Designing a nanobody against a Ralstonia DUF1364 protein

A loop tryptophan stands out at the binding site on this target, the DUF1364 domain-containing protein of Ralstonia mannitolilytica. Every structure and effect described here comes from computation, not measurement.

Target sequence: MTYRDRKLLSVIHELPCMNCGIHGMTQAAHRNEGKGMGIKTSDALVAALCVDCHRELDSGKNWLREERRDFWNRMYVKTMQQLIERGLIEVAK

Starting nanobody: QVQLQESGGGLVQAGGSLRLSCAASAANFELFNMGWYRQAPGKERAAAAAAFKSGSTGAADSVKGRFTISRDNAKNTVYLQMNSLKPEDTAVYYCAAQKDIRTGVFYWGQGTQVTVSS

Predicted complex (target, then binder):
Amino acid sequence: MTYRDRKLLSVIHELPCMNCGIHGMTQAAHRNEGKGMGIKTSDALVAALCVDCHRELDSGKNWLREERRDFWNRMYVKTMQQLIERGLIEVAK
Amino acid sequence: QVQLQESGGGLVQAGGSLRLSCAASAANFELFNMGWYRQAPGKERAAAAAAFKSGSTGAADSVKGRFTISRDNAKNTVYLQMNSLKPEDTAVYYCAAQKDIRTGVFYWGQGTQVTVSS
């Protein structure tokens, strides 16, 4: 069963876009690789991107698959750093 | 490959207005996402507003309703209209451009000082 967490996704909306830095328009951009057709990947695998940066990732012409993966991965690393450093998620005791 | 020059900064009293301009030397300016970023003393640089190549715009919550970004692709210029200025808006304002988000590369201007006195 794929991990789902509405609270985590809600917290993502509070972050600035990891690419452009704009607040208030941030979406949870799920990793596109992984699970089978018609199923989103884990909610733990989301990057904070505004609508425009997210659209460019998903629909940008002439992107190679490796380029989409590499960009998403860089945004994910920043997202995890921000979630932890801002205290939005924490290690359970 | 892209050069950006800001102008229009200065000293203004609280409640006043300023209009910043950013002239870009870039081929295919219409393909760039453009933005205004600011850095207040002792703080990290933060996004203030963006004008995306799609035609959409965004603004940080702290300036929403007071700052309006616009762009003129024919003149390779982006503007920031700043109204109802507050002392908290005091910062160096930077114009920025990003053509291709894949690389993560932004081009930055040298900045223009905005000082809002109370």

Numbering is sequential along each chain, not by an antibody scheme. Each candidate carries replacements in the binder and is compared with the parent sequence, the best design so far.

1. Gain, loss or no change from S56G/Q98E? Result: a predicted loss. Gly56 in CDR2 lacks the hydroxyl that hydrogen-bonds to target Asp52, while Glu98 in CDR3 still bonds to target Asn19. The missing bond or the added charge could be responsible.

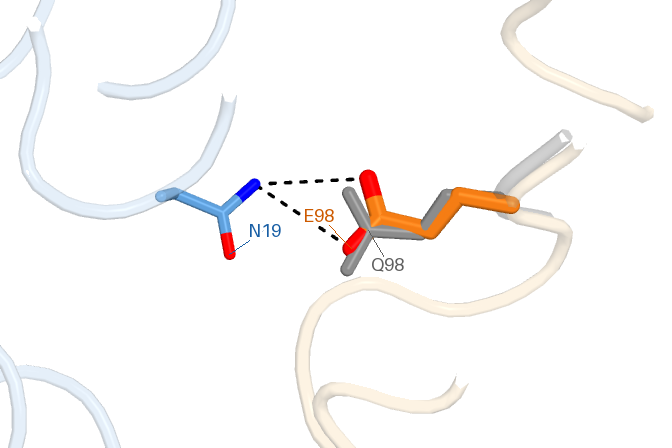
Q98E beside target Asn19, with the old side chain gray, the new one orange and target residues blue. Dashes in these pictures mark polar contacts in a single prediction; a bond that most other predictions lack is treated as absent in the text.

2. Is A50V/F106W positive, negative or null for affinity? Result: positive in the model, and both replacements carry forward. Val50 in CDR2 keeps alanine's contact with target Ile22. In CDR3, Phe106 only grazes the target, whereas Trp106 rests on its Cys20 and bonds to its Asn19 backbone, plausibly through the indole NH.

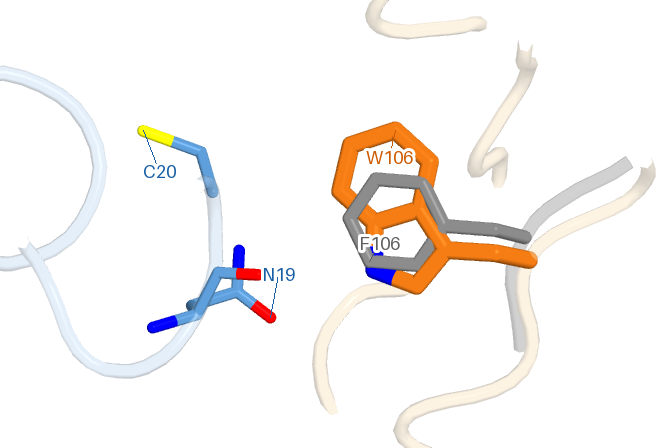
F106W with target Asn19 and Cys20.

3. Does R102M/W106L push affinity up or down? Result: far down, by prediction. In CDR3, Arg102 forms a salt bridge with target Glu67 and hydrogen bonds with the target's Asn62 backbone and Arg74. Met102 trades these for packing alone, and Leu106 has no stable contact. Losing polar anchors at both positions is a likely cause.

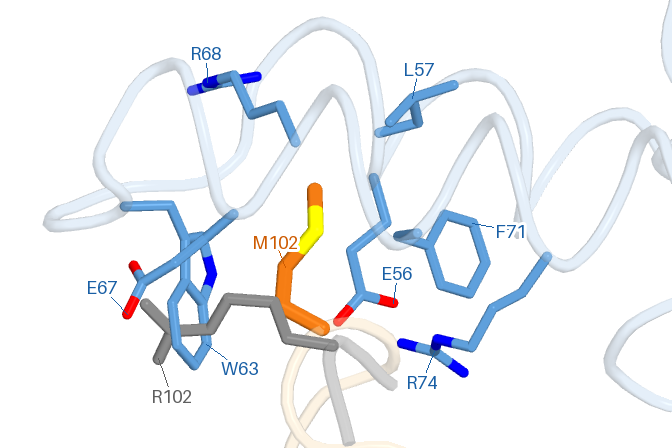
R102M among target Leu57, Trp63, Glu67, Arg68 and Phe71.

4. Does F52L/R102N weaken or strengthen the association? Result: it weakens the modelled association. Leu52 in CDR2 still meets target Cys20 and Asp52, exchanging Cys50 for Ile22. The shorter, neutral Asn102 hydrogen-bonds to target Glu67 but loses the salt bridge and the bonds to Asn62 and Arg74.

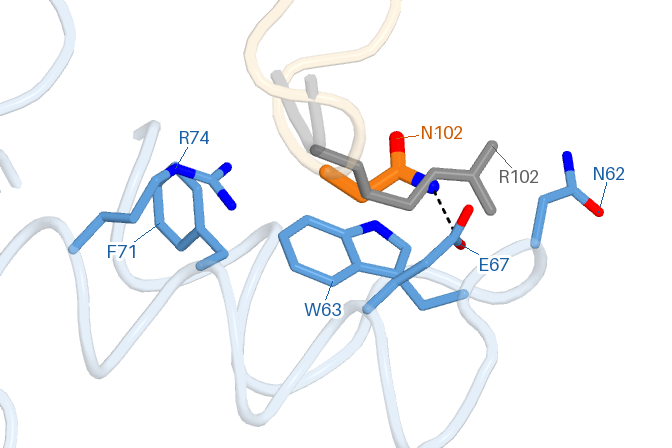
R102N with target Asn62, Trp63, Glu67 and Arg74.

5. True or false: A59L/I101M changes binding very little. Result: false; predicted binding improves, and both replacements join the parent sequence. Leu59 in CDR2, like alanine, only skims the target. Met101 in CDR3 keeps isoleucine's contacts with target Glu56, Trp63 and Phe71 and adds Asn19, Cys53 and Leu57. Its flexible chain may fit this largely hydrophobic patch better.

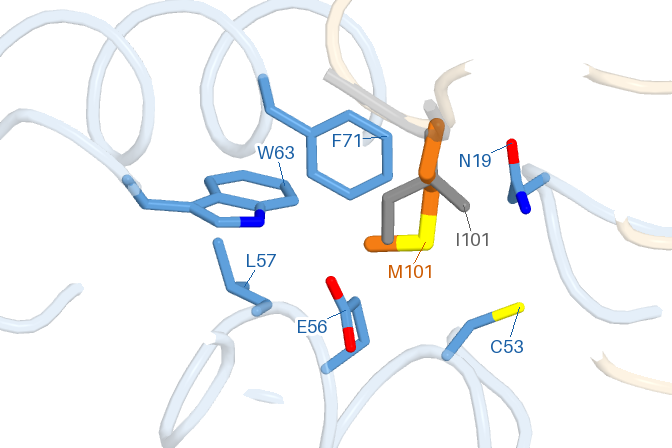
I101M among target Asn19, Cys53, Glu56, Leu57, Trp63 and Phe71.

6. Gain, loss or no change from S56H/R102K? Result: essentially no predicted change, so the parent sequence stands. His56 preserves the hydrogen bond to target Asp52, and Lys102, also long and positive, reproduces arginine's contacts.

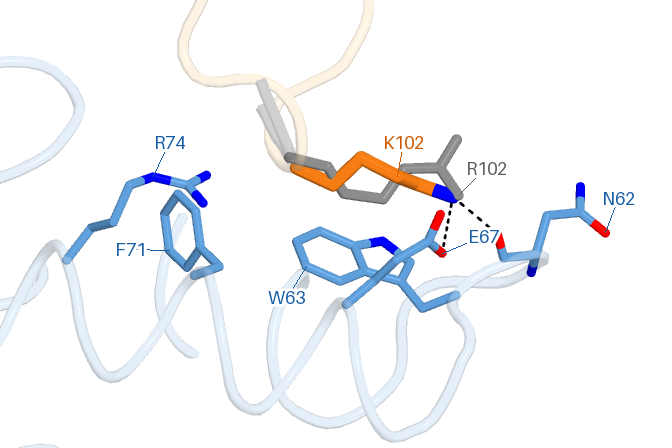
R102K with target Asn62, Trp63, Glu67 and Arg74.

7. Rate G58P/K99P as positive, negative or null for affinity. Result: positive, as computed, and both prolines are kept. Pro58 in CDR2 settles against target Ile22 and Met25, which glycine only brushes. Position 99 in CDR3 has no lasting contact either way, so any benefit there may come from stiffening the loop. Binder Met101 loses target Asn19 and Leu57, while binder Trp106 gains packing against Asn19.

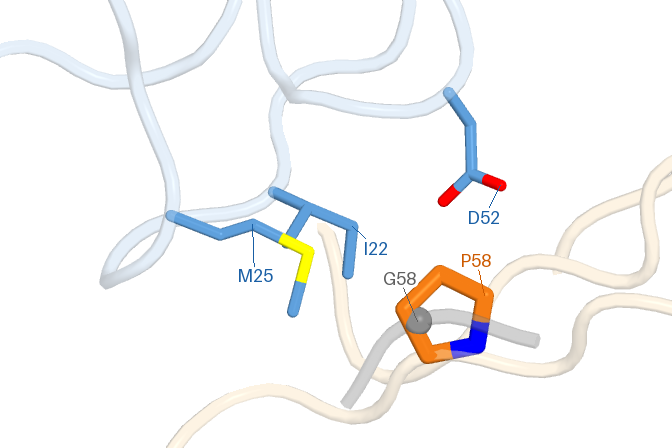
G58P with target Ile22 and Met25.

8. Would you expect L59V/T103S to move affinity up or down? Result: neither, the model suggests, and the pair is not kept. Position 59 stays marginal beside target Ile22. In CDR3, Ser103 loses threonine's backbone hydrogen bond to target Arg74, apparently at little cost.

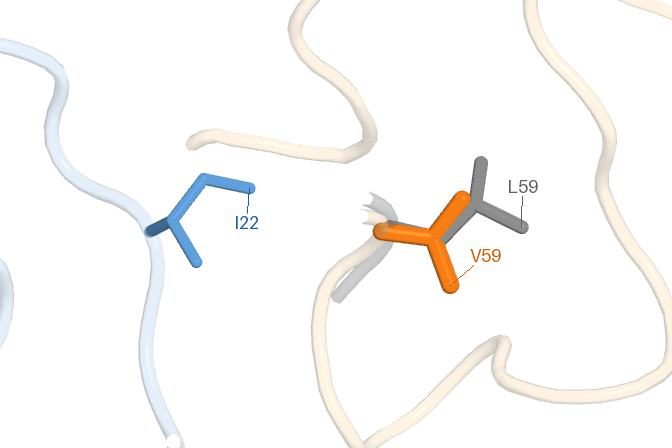
L59V beside target Ile22.

9. Does Q98K/T103A weaken or strengthen the association? Result: it is predicted to weaken it greatly. Lys98 still bonds to target Asn19, and Ala103 loses the bond to target Arg74. Since Ser103 loses that bond harmlessly, contacts explain little here; lysine's charge or the missing hydroxyl at 103 might matter.

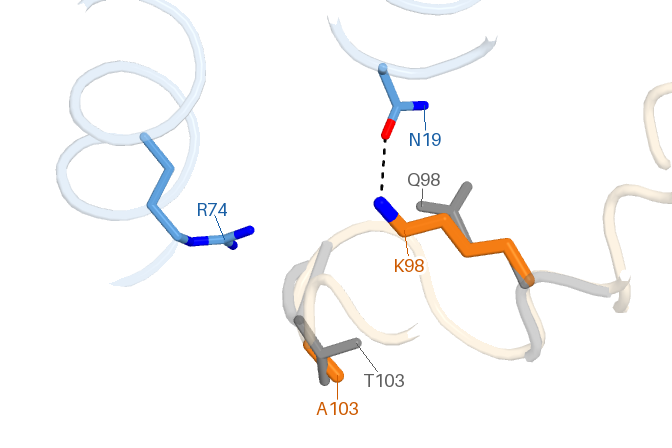
Q98K/T103A with target Asn19 and Arg74.

10. True or false: R102K/G104S changes binding very little. Result: true in the model, and the parent sequence stays. Lys102 keeps its hydrogen bonds and packing but this time forms no salt bridge with target Glu67. Ser104 in CDR3 adds a hydrogen bond to target Arg74, which glycine scarcely reaches. These changes may offset each other.

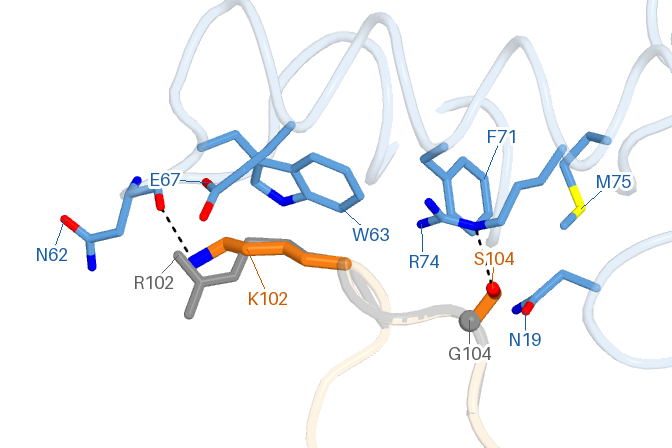
R102K/G104S with target Asn62, Trp63, Glu67 and Arg74.

11. Gain, loss or no change from P58D/G104L? Result: a computed loss. Asp58 gives up target Met25 and puts a charge against hydrophobic Ile22. Leu104 reaches target Phe71 and Arg74, but binder Arg102 and Trp106 each lose a hydrogen bond, suggesting that the extra bulk shifts CDR3.

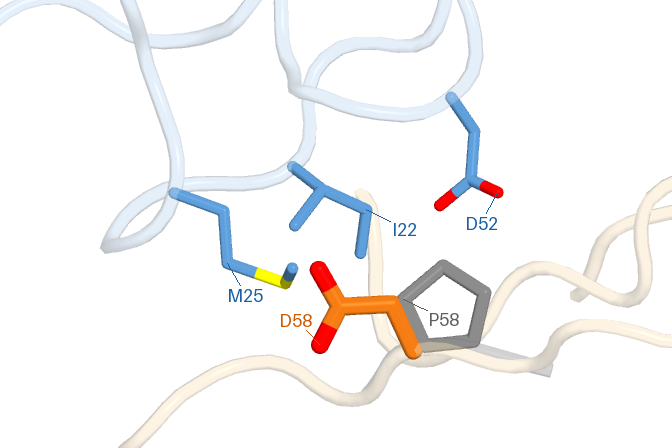
P58D with target Ile22 and Met25.

12. Is V50A/M101I positive, negative or null for affinity? Result: negative, by prediction. Returning to the smaller Ala50 removes packing against target Cys20. Ile101 keeps methionine's partners and adds target Asn19, so any cost there would have to lie in the quality of fit.

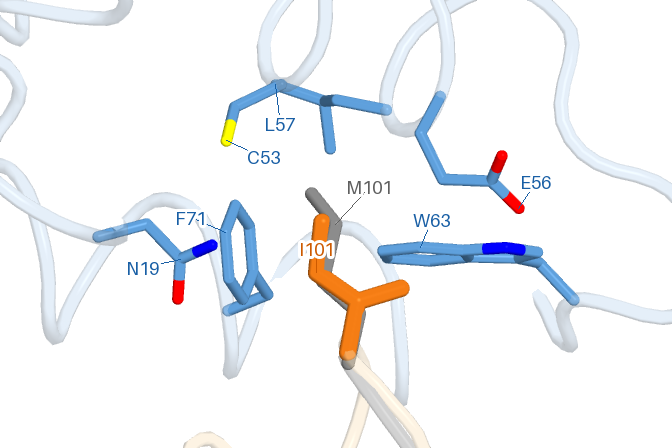
M101I among target Asn19, Cys53, Glu56, Trp63 and Phe71.

13. In your opinion, does R102W/G104Y push affinity up or down? Result: down, in the model. Trp102 lies against target Trp63 and Glu67 without any of arginine's polar bonds. Tyr104 adds packing on target Phe71 and Arg74, which apparently does not compensate.

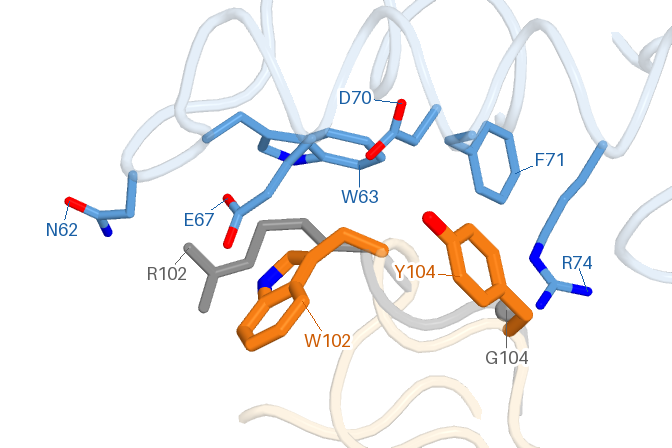
R102W/G104Y with target Trp63, Glu67, Phe71 and Arg74.

14. Does F52A/R102Y weaken or strengthen the association? Result: it weakens the predicted association sharply. Ala52 abandons the phenyl ring's contacts with target Cys20, Asp52 and Cys53. Tyr102 loses the salt bridge to target Glu67 and the bond to Asn62. Both CDR2 and CDR3 thus give up part of their hold, which may explain the size of the drop.

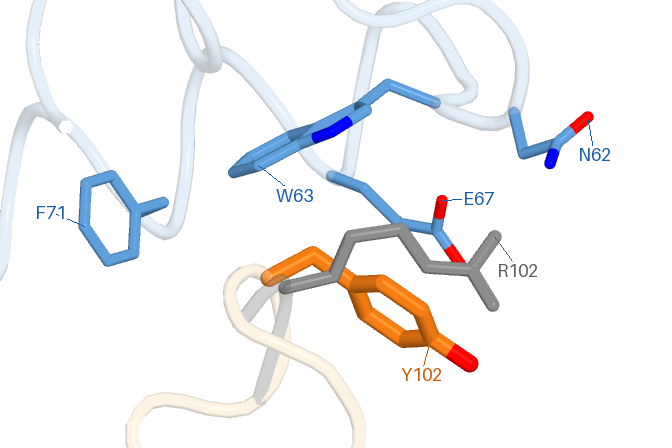
R102Y with target Asn62, Trp63, Glu67 and Phe71.

15. True or false: P99K/M101I changes binding very little. Result: false; modelled binding deteriorates. Lys99 makes no stable contact and Ile101 again adds target Asn19, but binder Lys53 loses its salt bridge to target Glu56. Both reversions to Ile101 fare worse, which points toward methionine without isolating its effect.

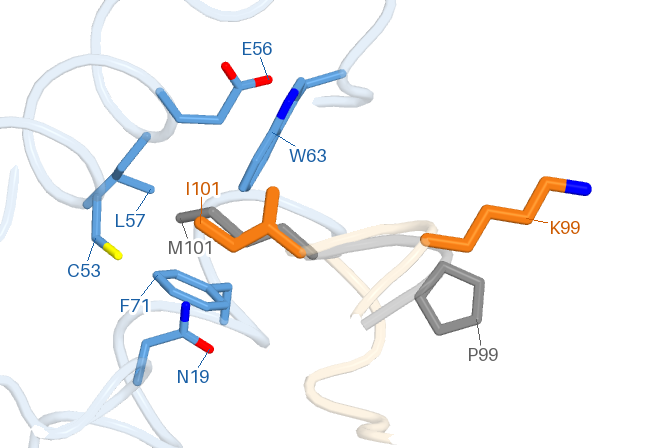
P99K/M101I with target Cys53, Glu56, Trp63 and Phe71.

16. Gain, loss or no change from L59H/W106E? Result: no appreciable predicted change, and the parent sequence remains. His59 stays peripheral, while Glu106 gives up tryptophan's hydrogen bond and packing at target Asn19 and Cys20. The contacts do not explain this tolerance, which cautions against treating Trp106 as essential.

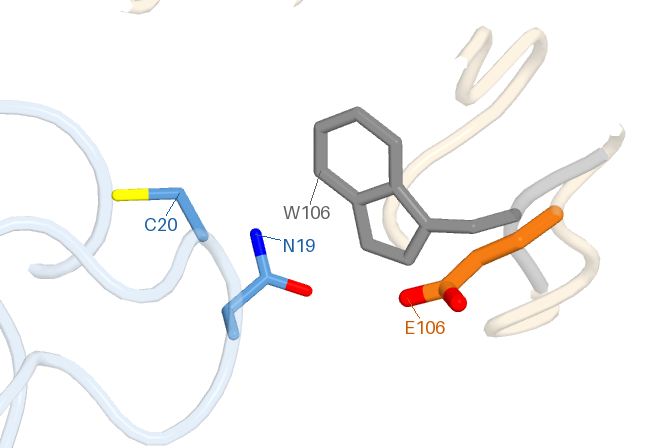
W106E with target Asn19 and Cys20.

17. Rate Q98Y/T103Y as positive, negative or null for affinity. Result: strongly negative, as computed. Tyr98 loses the hydrogen bond to target Asn19, and Tyr103 the one to target Arg74. Binder Lys53 and Trp106 also lose polar bonds, so the two large rings may disturb how the nanobody sits.

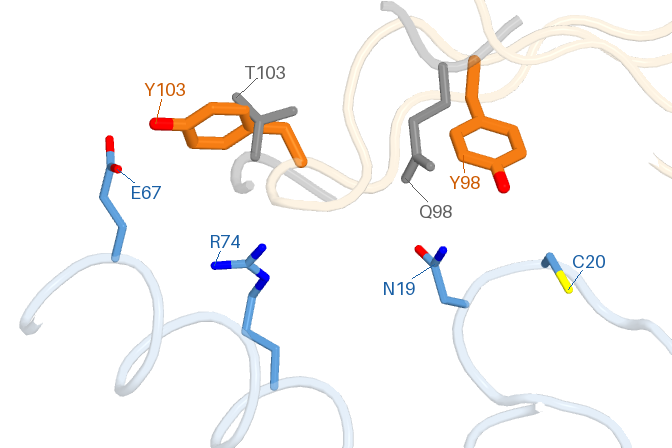
Q98Y/T103Y with target Asn19, Cys20, Glu67 and Arg74.

18. Would M101Y/R102V move affinity up or down? Result: down, by prediction. Tyr101 meets the same target residues as methionine. Val102, short and nonpolar, loses the bond to target Asn62 and the salt bridge to Glu67, making it the likelier cause.

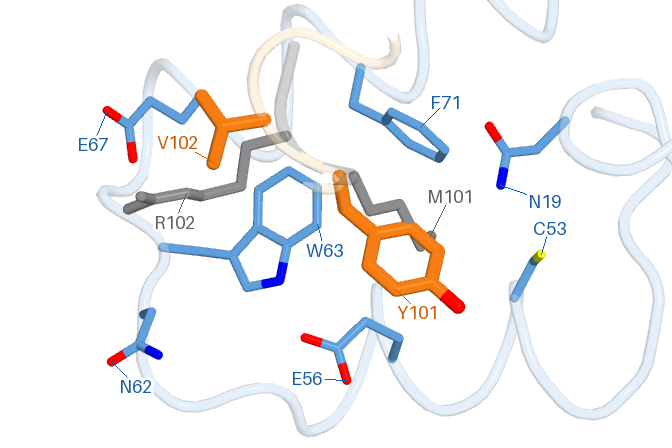
M101Y/R102V with target Glu56, Asn62, Trp63, Glu67 and Phe71.

19. Does V50Q/F52W weaken or strengthen the association? Result: it weakens the computed association. Gln50 gains a hydrogen bond to the backbone of target Cys20 but leaves Ile22, while Trp52 keeps phenylalanine's partners. Lost hydrophobic packing or crowding by the larger ring may outweigh the new bond.

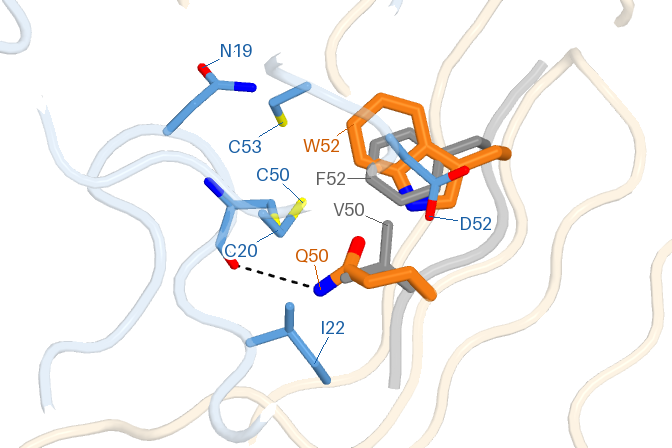
V50Q/F52W with target Cys20, Ile22, Asp52 and Cys53.

The best design is candidate 7, carrying A50V/G58P/A59L/K99P/I101M/F106W. It is predicted to bind far better than the starting nanobody, with a confidently modelled interface.

Final sequence: QVQLQESGGGLVQAGGSLRLSCAASAANFELFNMGWYRQAPGKERAAAAVAFKSGSTPLADSVKGRFTISRDNAKNTVYLQMNSLKPEDTAVYYCAAQPDMRTGVWYWGQGTQVTVSS

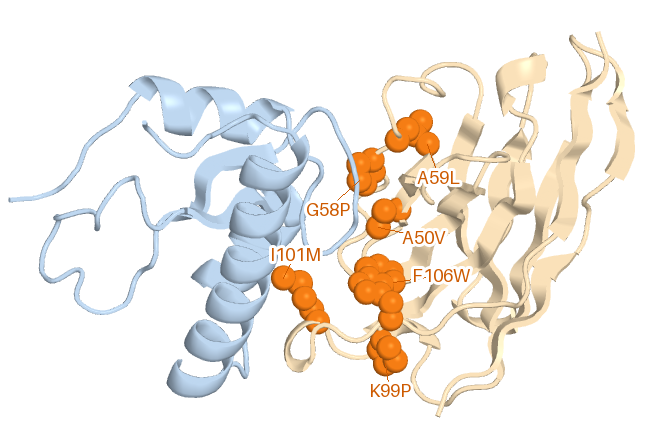
The final complex, with the target pale blue, the binder pale orange and side chains that differ from the start as orange spheres.

The predictions favor hydrophobic cover for the target's Cys20–Met25 loop, supplied by binder Val50, Phe52 and Pro58 together with framework Tyr37 and Ala47. Beside it, they favor a hydrogen-bonding residue at binder position 56 for target Asp52, and the designs that advance keep binder Lys53 paired with target Glu56.

In CDR3, they favor flexible Met101 against target Cys53, Glu56, Trp63 and Phe71, followed by a long, positive Arg or Lys at 102 that lies along Trp63 and reaches Glu67 and the Asn62 backbone. Neutral, polar Gln98 suits target Asn19, and small residues suit 103 (Thr or Ser) and 104 (Gly or Ser). Pro99 and Trp106 each arrive with a gain, though Trp106 appears replaceable, and position 59 is permissive.

The predictions disfavor uncharged residues at 102, bulk at 103 or 104, charge at 58 or 98, a small or polar substitute for Val50, and departures from Phe52. Because every replacement is tested with a partner, these preferences for individual positions remain inferences.